How does a small protein grip a surface where greasy side chains lie right beside negative charges? Nonpolar groups gain from being covered, while carboxylates pay a price for leaving water. That is the problem posed by our target, an HPt domain-containing protein from Heliomicrobium.

Here is the target sequence: MSFVLSEAAASLMLTPEEFREALAIFFEEAENTLAGIDEALPNGDGKALKALLHDLKGSAFNFRVDDVGEMARSLEACALSGDLEQICRELPNLRGELARIKALVDL

We begin with this 87-residue minibinder: MESEEAYEELINRIQDLQREILAFARRSSNRRSAKRIIRFFKRILRRRIRLAEEAGDEGSPELIRFFKIAERLLDRELARIERRRRR

Computed backbone of the complex, before any changes:
């Protein structure tokens, strides 16, 4: 489903402008989480990967960035099964979706 | 006439917002994120209180009261999160 700013904002009883402020918080935290994932991947730290992807999943759904939430859910499953190569292959798609939403809301 | 029904609906929406904010923060496993979210929503409530107070006679004292109550509940949740921090 496509992200629609006004609909996402309304679901949290926020104006679009207020929700853009909320999304700035989400994007800062998502970047921090992604930095942690970048560190955990070469170390093979599946436990850290699972925790970080679980957190990103929950945060993305909370901020109504559902496509990122679904991607994080899929990668969390990869961490649980030990498929770290799949995480490496798909992480750019997750980053791309974050960048797309960020550009769409002028952040 | 319809202003009483609109007012009750607004109160219900504020209570729903408060409930959503607290659930949102309590579901977060990241205490830093939870505190940032609560502080963000407190800022929104303060802004709405200011706008309502600036409305003068058109402002709703009951609405301002409900916003202030919601802010106090968020302050309590923030304090709870801070007490659970180690050191």

Every structure and effect here is computed, and none has been confirmed by experiment. Each step makes two mutations in the binder and is compared with the parent sequence, the best design up to that point.

We start with F40L and I44V, which are predicted to improve binding greatly. Both sit on binder helix 2. Leucine keeps the ring's contacts with target E18, E21 and A22 but leaves target L14, while valine still meets target L14 and E18. Binder F24 now reaches target I25, and binder I37 reaches target A22, although binder R48 loses its hydrogen bond to the target's M13 backbone. Smaller side chains may let the helices settle closer. Both mutations enter the parent sequence.

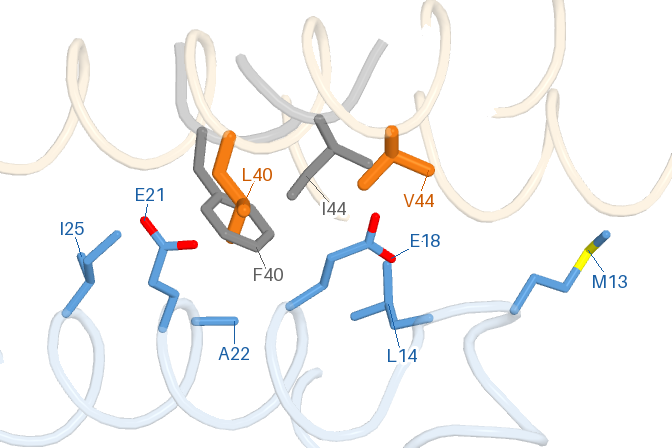
F40L and I44V near target L14, E18, E21 and A22, with old side chains gray, new ones orange and target residues blue. Only one of the repeated predictions is pictured each time, with dashes for its possible hydrogen bonds; only those that persist from model to model count as bonds in the text.

With S29R and R43Q, the modelled interaction gets weaker. The loop serine's hydrogen bonds to target E29 disappear, and on helix 2, neutral glutamine cannot replace the salt bridge to target E21. Either loss could matter, and we keep the parent sequence.

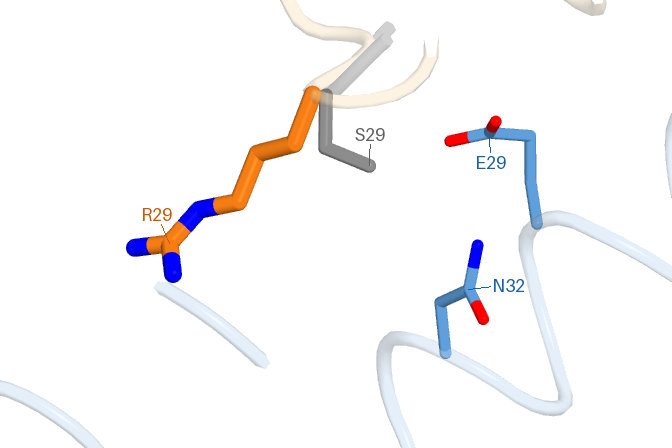
S29R beside target E29 and N32.

L17I with S29D leaves predicted binding about the same. On helix 1, isoleucine keeps target L12 and adds target M13, while aspartate gives up the hydrogen bonds to target E29. A gain may be offsetting a loss; neither mutation is kept.

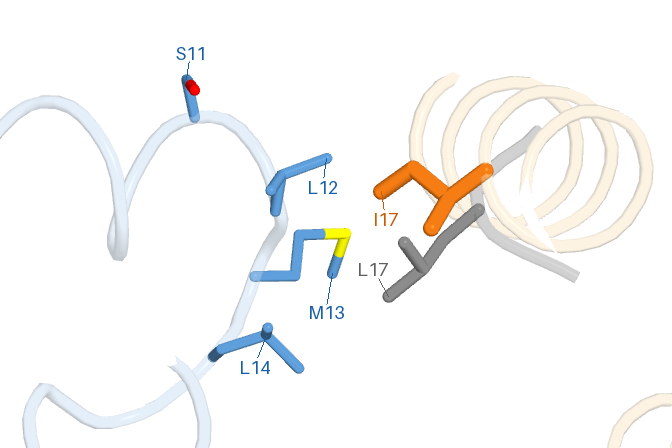
L17I near target L12 and M13.

Next come E20K and R47I, and the predicted effect is strongly negative. In the parent sequence, binder E20 pairs with target R64, and binder R47 pairs with target E18 while resting on target T15. The variant cannot be placed reliably, plausibly because reversing one charge and deleting the other removes both salt bridges.

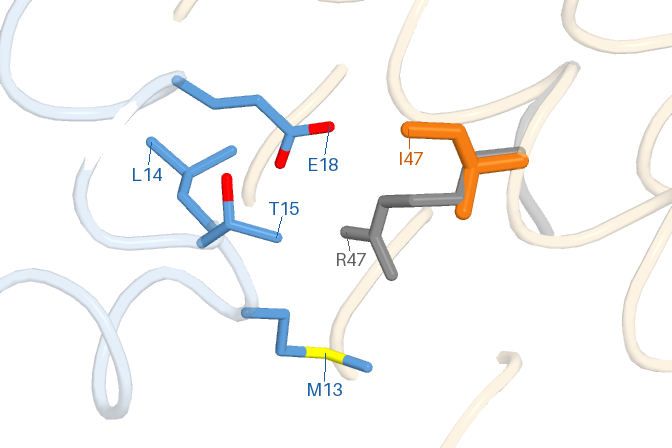
R47I, laid onto the earlier pose, near target T15 and E18.

R27K together with L40F is predicted to bind much worse. On helix 1, arginine lies against target D55 and hydrogen-bonds to target S59; lysine only grazes the former. Phenylalanine regains target L14, but also restores bulk that may hold the helices apart. We discard both.

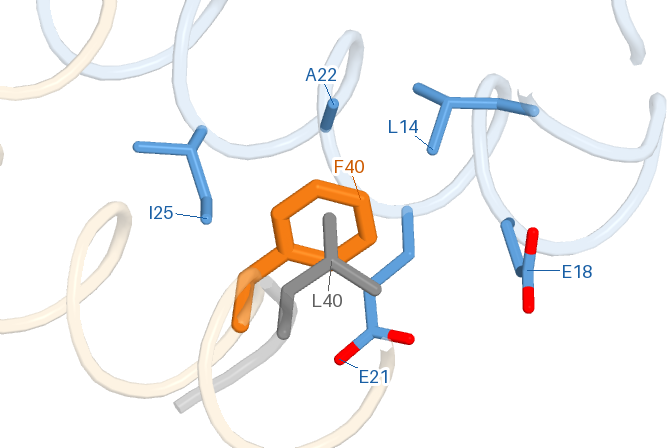
L40F among target L14, E18, E21 and A22.

The step to I21Y and R36M is predicted to impair binding. Tyrosine, on helix 1, trades a faint touch of target F63 for a hydrogen bond to the target's L12 backbone. Methionine, on helix 2, still covers target I25 but loses arginine's salt bridge to target E28. Binder V44 also slips from target L14 and E18 onto target M13, so the new bond apparently fails to repay the losses.

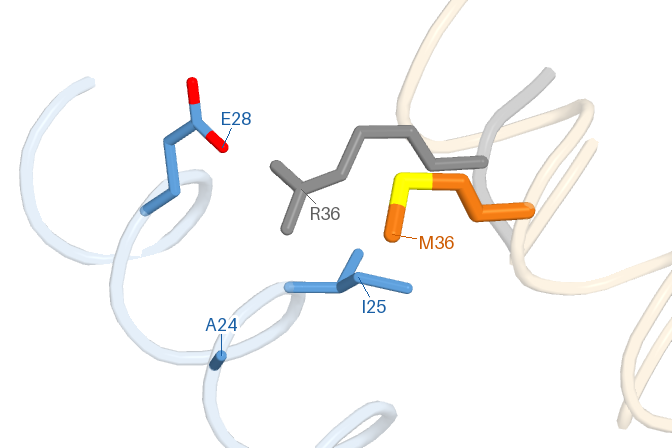
R36M beside target I25 and E28.

Now take L17Y and F24Y, a pair predicted to be harmful. Binder position 17 meets target L12 either way. Binder F24, however, nestles among target I25, E29, S59 and F63, and tyrosine retains only the serine contact. Its hydroxyl probably fits poorly in this partly nonpolar hollow.

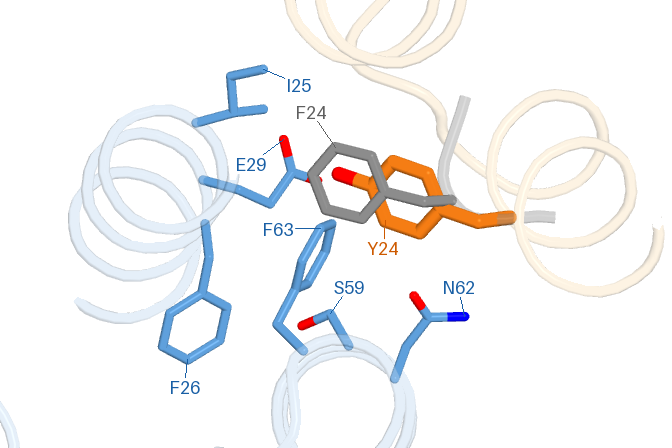
F24Y among target I25, E29, S59 and F63.

R27K with I37D makes the modelled interaction far weaker, leaving no dependable arrangement of the complex. Binder I37, on helix 2, had rested against target A22, I25 and F63, where burying a carboxylate should be costly. Lysine also replaces the arginine that held target D55 and S59, so the blame may be shared.

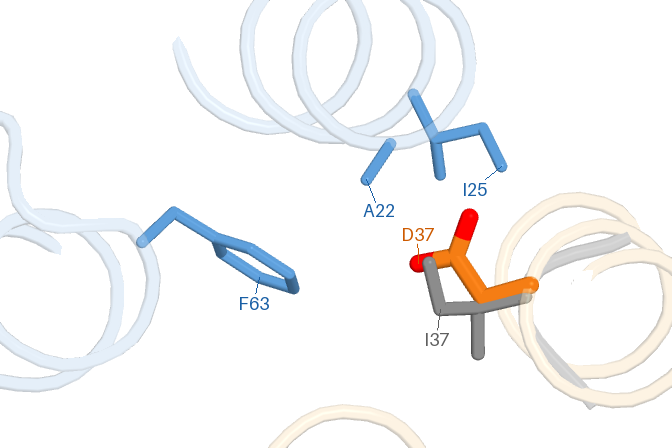
I37D, laid onto the earlier pose, near target A22, I25 and F63.

For S29R and N30K, the predicted effect is positive. Both loop residues now hydrogen-bond to target E29 through their backbones and lean on target N32, whose backbone also bonds to the arginine. The old asparagine hardly reached either. Since S29R made little contact when paired with R43Q, its fit seems to depend on context. Both mutations are carried forward.

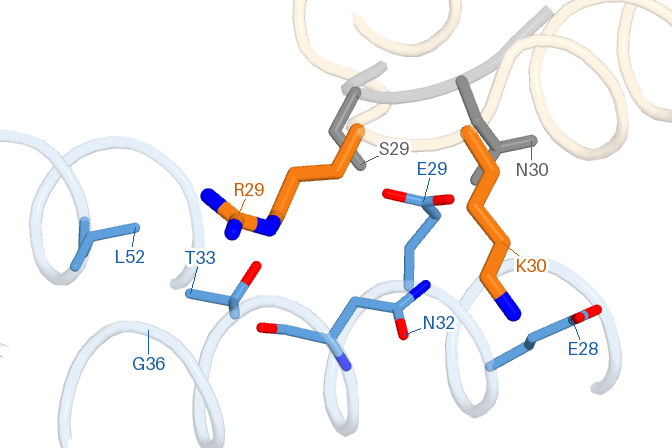
S29R and N30K near target E29 and N32.

L10Y plus R36K is predicted to bind worse. Tyrosine, on helix 1, still touches target M13, and lysine preserves the contacts with target I25 and E28. The losses lie nearby: binder S28 and K30 lose contacts with target E29, and binder R32 loses its salt bridge to target E28. Keeping a charge may not be enough to keep its neighbors in place.

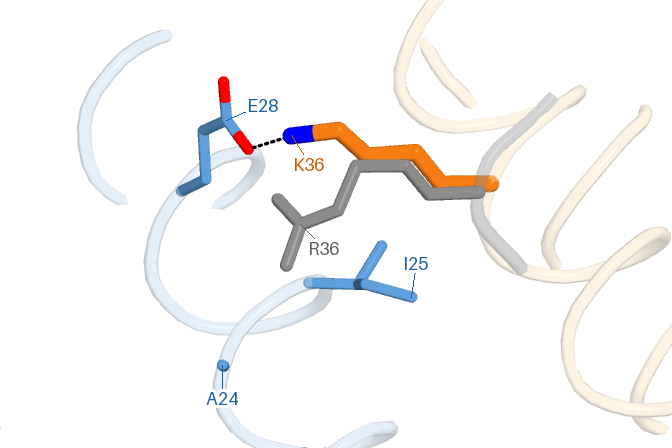
R36K beside target I25 and E28.

I14V and I21K are predicted to be harmless, with no clear gain. Valine maintains the helix 1 contact with target M13, while lysine leaves target F63 for target L14 and the target's L12 backbone. The binder shifts, apparently into a comparable fit, and the parent sequence stays.

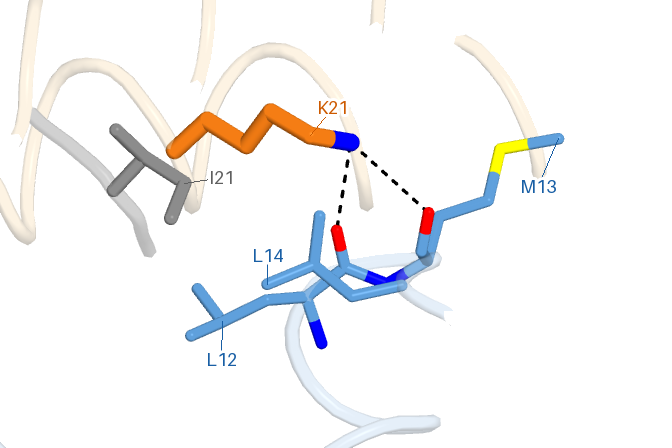
I21K near target L12, M13 and L14, with the old binder laid onto the new pose.

R36H and L40N are predicted to impair binding severely, and no trustworthy placement emerges. Histidine, short and mostly neutral, is unlikely to reproduce the salt bridge to target E28. Asparagine puts a polar amide where leucine covered target E18, E21 and A22, probably spoiling a nonpolar fit.

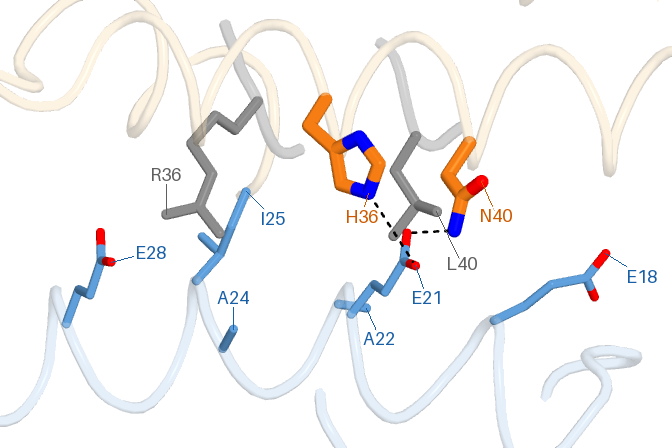
L40N and R36H near target E21, A22, I25 and E28.

With L10F and V44I, the predicted effect is sharply negative. Phenylalanine still meets target M13, and isoleucine still meets target L14 and E18, so their own contacts explain little. Elsewhere, binder R27 loses its bond to target S59 and binder L40 leaves target E18. Added bulk may nudge the whole interface.

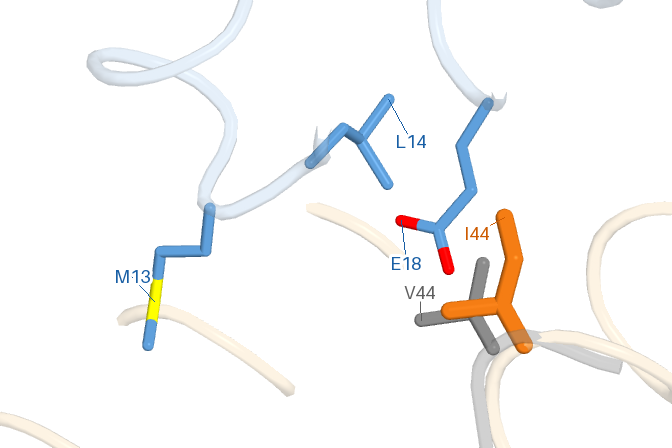
V44I near target M13, L14 and E18.

R36D and R47K weaken the modelled interaction greatly. Aspartate still touches target I25, but brings a like charge toward target E28. Lysine only brushes target T15 and E18. Both arginine salt bridges are gone, which likely explains much of the decline.

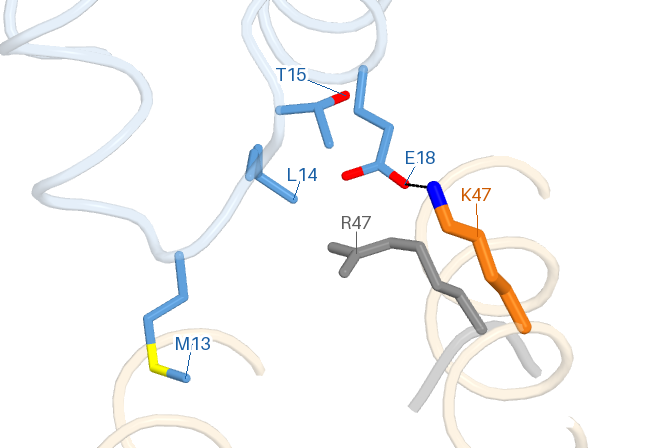
R47K beside target T15 and E18.

The pair E20D and S33V is predicted to be helpful. Aspartate lies against target N62, as glutamate did. On helix 2, valine exchanges serine's hydrogen bond to target E29 for contact with target E28, perhaps using that glutamate's carbon stem. Some loop contacts also vanish, so the gain is not fully explained. Both mutations join the parent sequence.

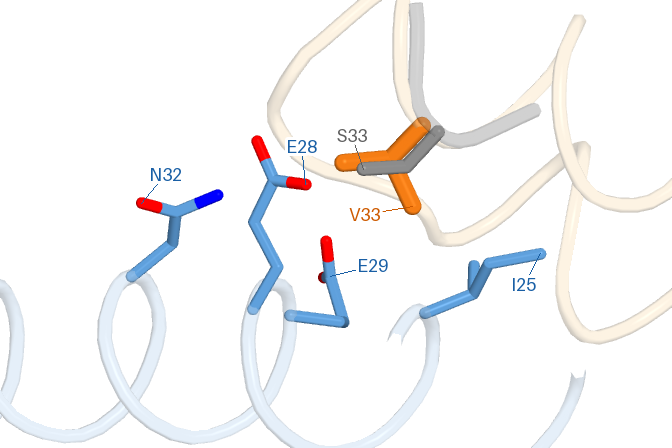
S33V near target E28 and E29.

Q15D and A23S make little difference to predicted binding. Neither helix 1 position engages the target steadily, before or after, which fits that outcome. We leave them behind.

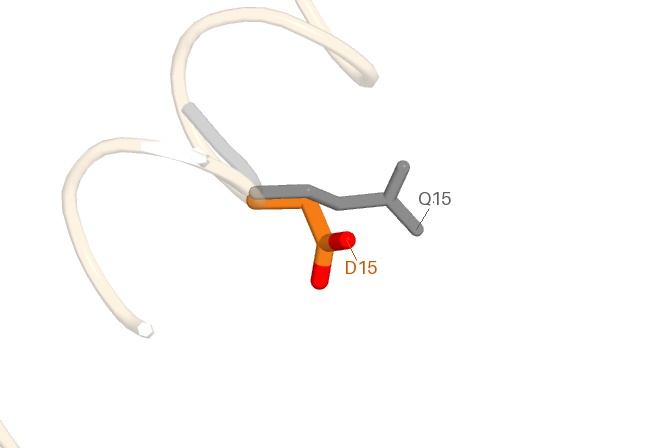
Q15D, with no target residue close enough to draw.

For R32E with I37A, the predicted effect is roughly neutral. The salt bridge to target E28 goes, and alanine gives up most of isoleucine's hold on target A22, I25 and F63. Meanwhile, binder D20 gains a hydrogen bond to target N62 and a salt bridge to target R64, which may compensate. The parent sequence is unchanged.

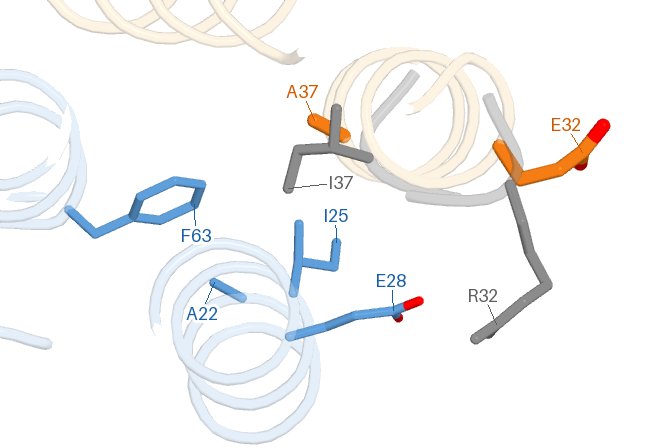
I37A and R32E near target A22, I25, E28 and F63.

I21M and L40I are predicted to be very harmful. Methionine keeps target F63, but isoleucine loses target E18, and binder F24 and R29 shed contacts too. Isoleucine branches closer to the backbone than leucine, so shape may matter at position 40, though methionine could contribute.

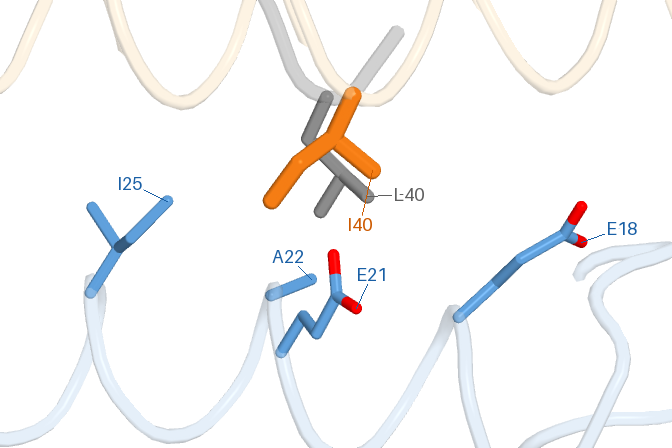
L40I among target E18, E21, A22 and I25.

The variant with I21T and F24W is predicted to bind far worse. Threonine leaves target F63. Tryptophan keeps target S59 and F63 but loses target I25, F26 and E29, while binder R27 lets go of target D55 and S59. The larger ring probably cannot sit where phenylalanine does, and we keep neither mutation.

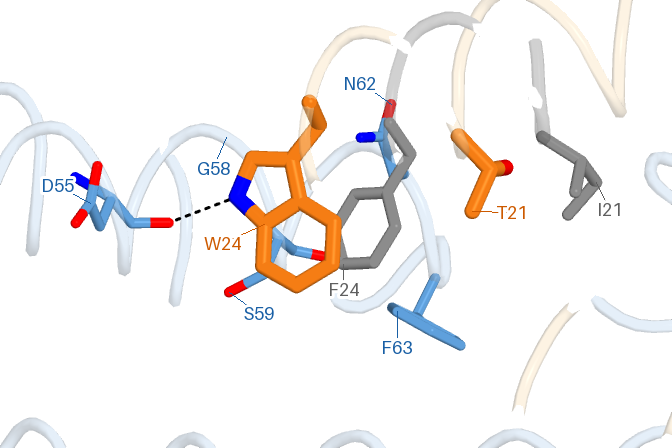
F24W and I21T near target S59, N62 and F63, with the old binder laid onto the new pose.

The best design therefore carries E20D, S29R, N30K, S33V, F40L and I44V. Its interface is modelled with confidence, and it is predicted to bind far better than the starting design.

Its sequence is: MESEEAYEELINRIQDLQRDILAFARRSRKRRVAKRIIRLFKRVLRRRIRLAEEAGDEGSPELIRFFKIAERLLDRELARIERRRRR

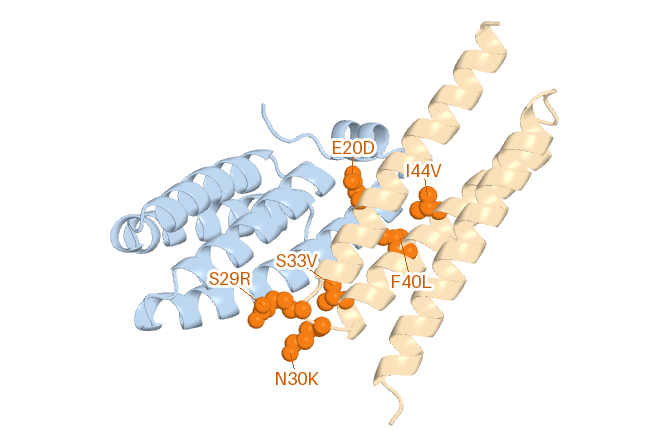
The final complex, target pale blue and binder pale orange, with side chains that differ from the start as orange spheres.

So what does this target want? Because mutations came in pairs, individual preferences remain inferences. The predictions favor a closely fitted nonpolar center: binder F24 against target I25, F26 and F63, binder L40 over target A22, and a small V44 against target L14. Binder L10, I14 and L17 cover target L12 and M13, while binder I21 and I37 meet target F63 and tolerate some change.

Around that center, they favor arginines at binder positions 36, 43 and 47, facing target E28, E21 and E18, and at position 27, facing target D55 and S59. They also favor binder R29 with K30 in the loop, and D20 with V33. They disfavor removing or shortening those arginines, enlarging the ring at 24, placing an acid at 37, adding bulk at 44, and giving position 40 an aromatic, polar or beta-branched side chain.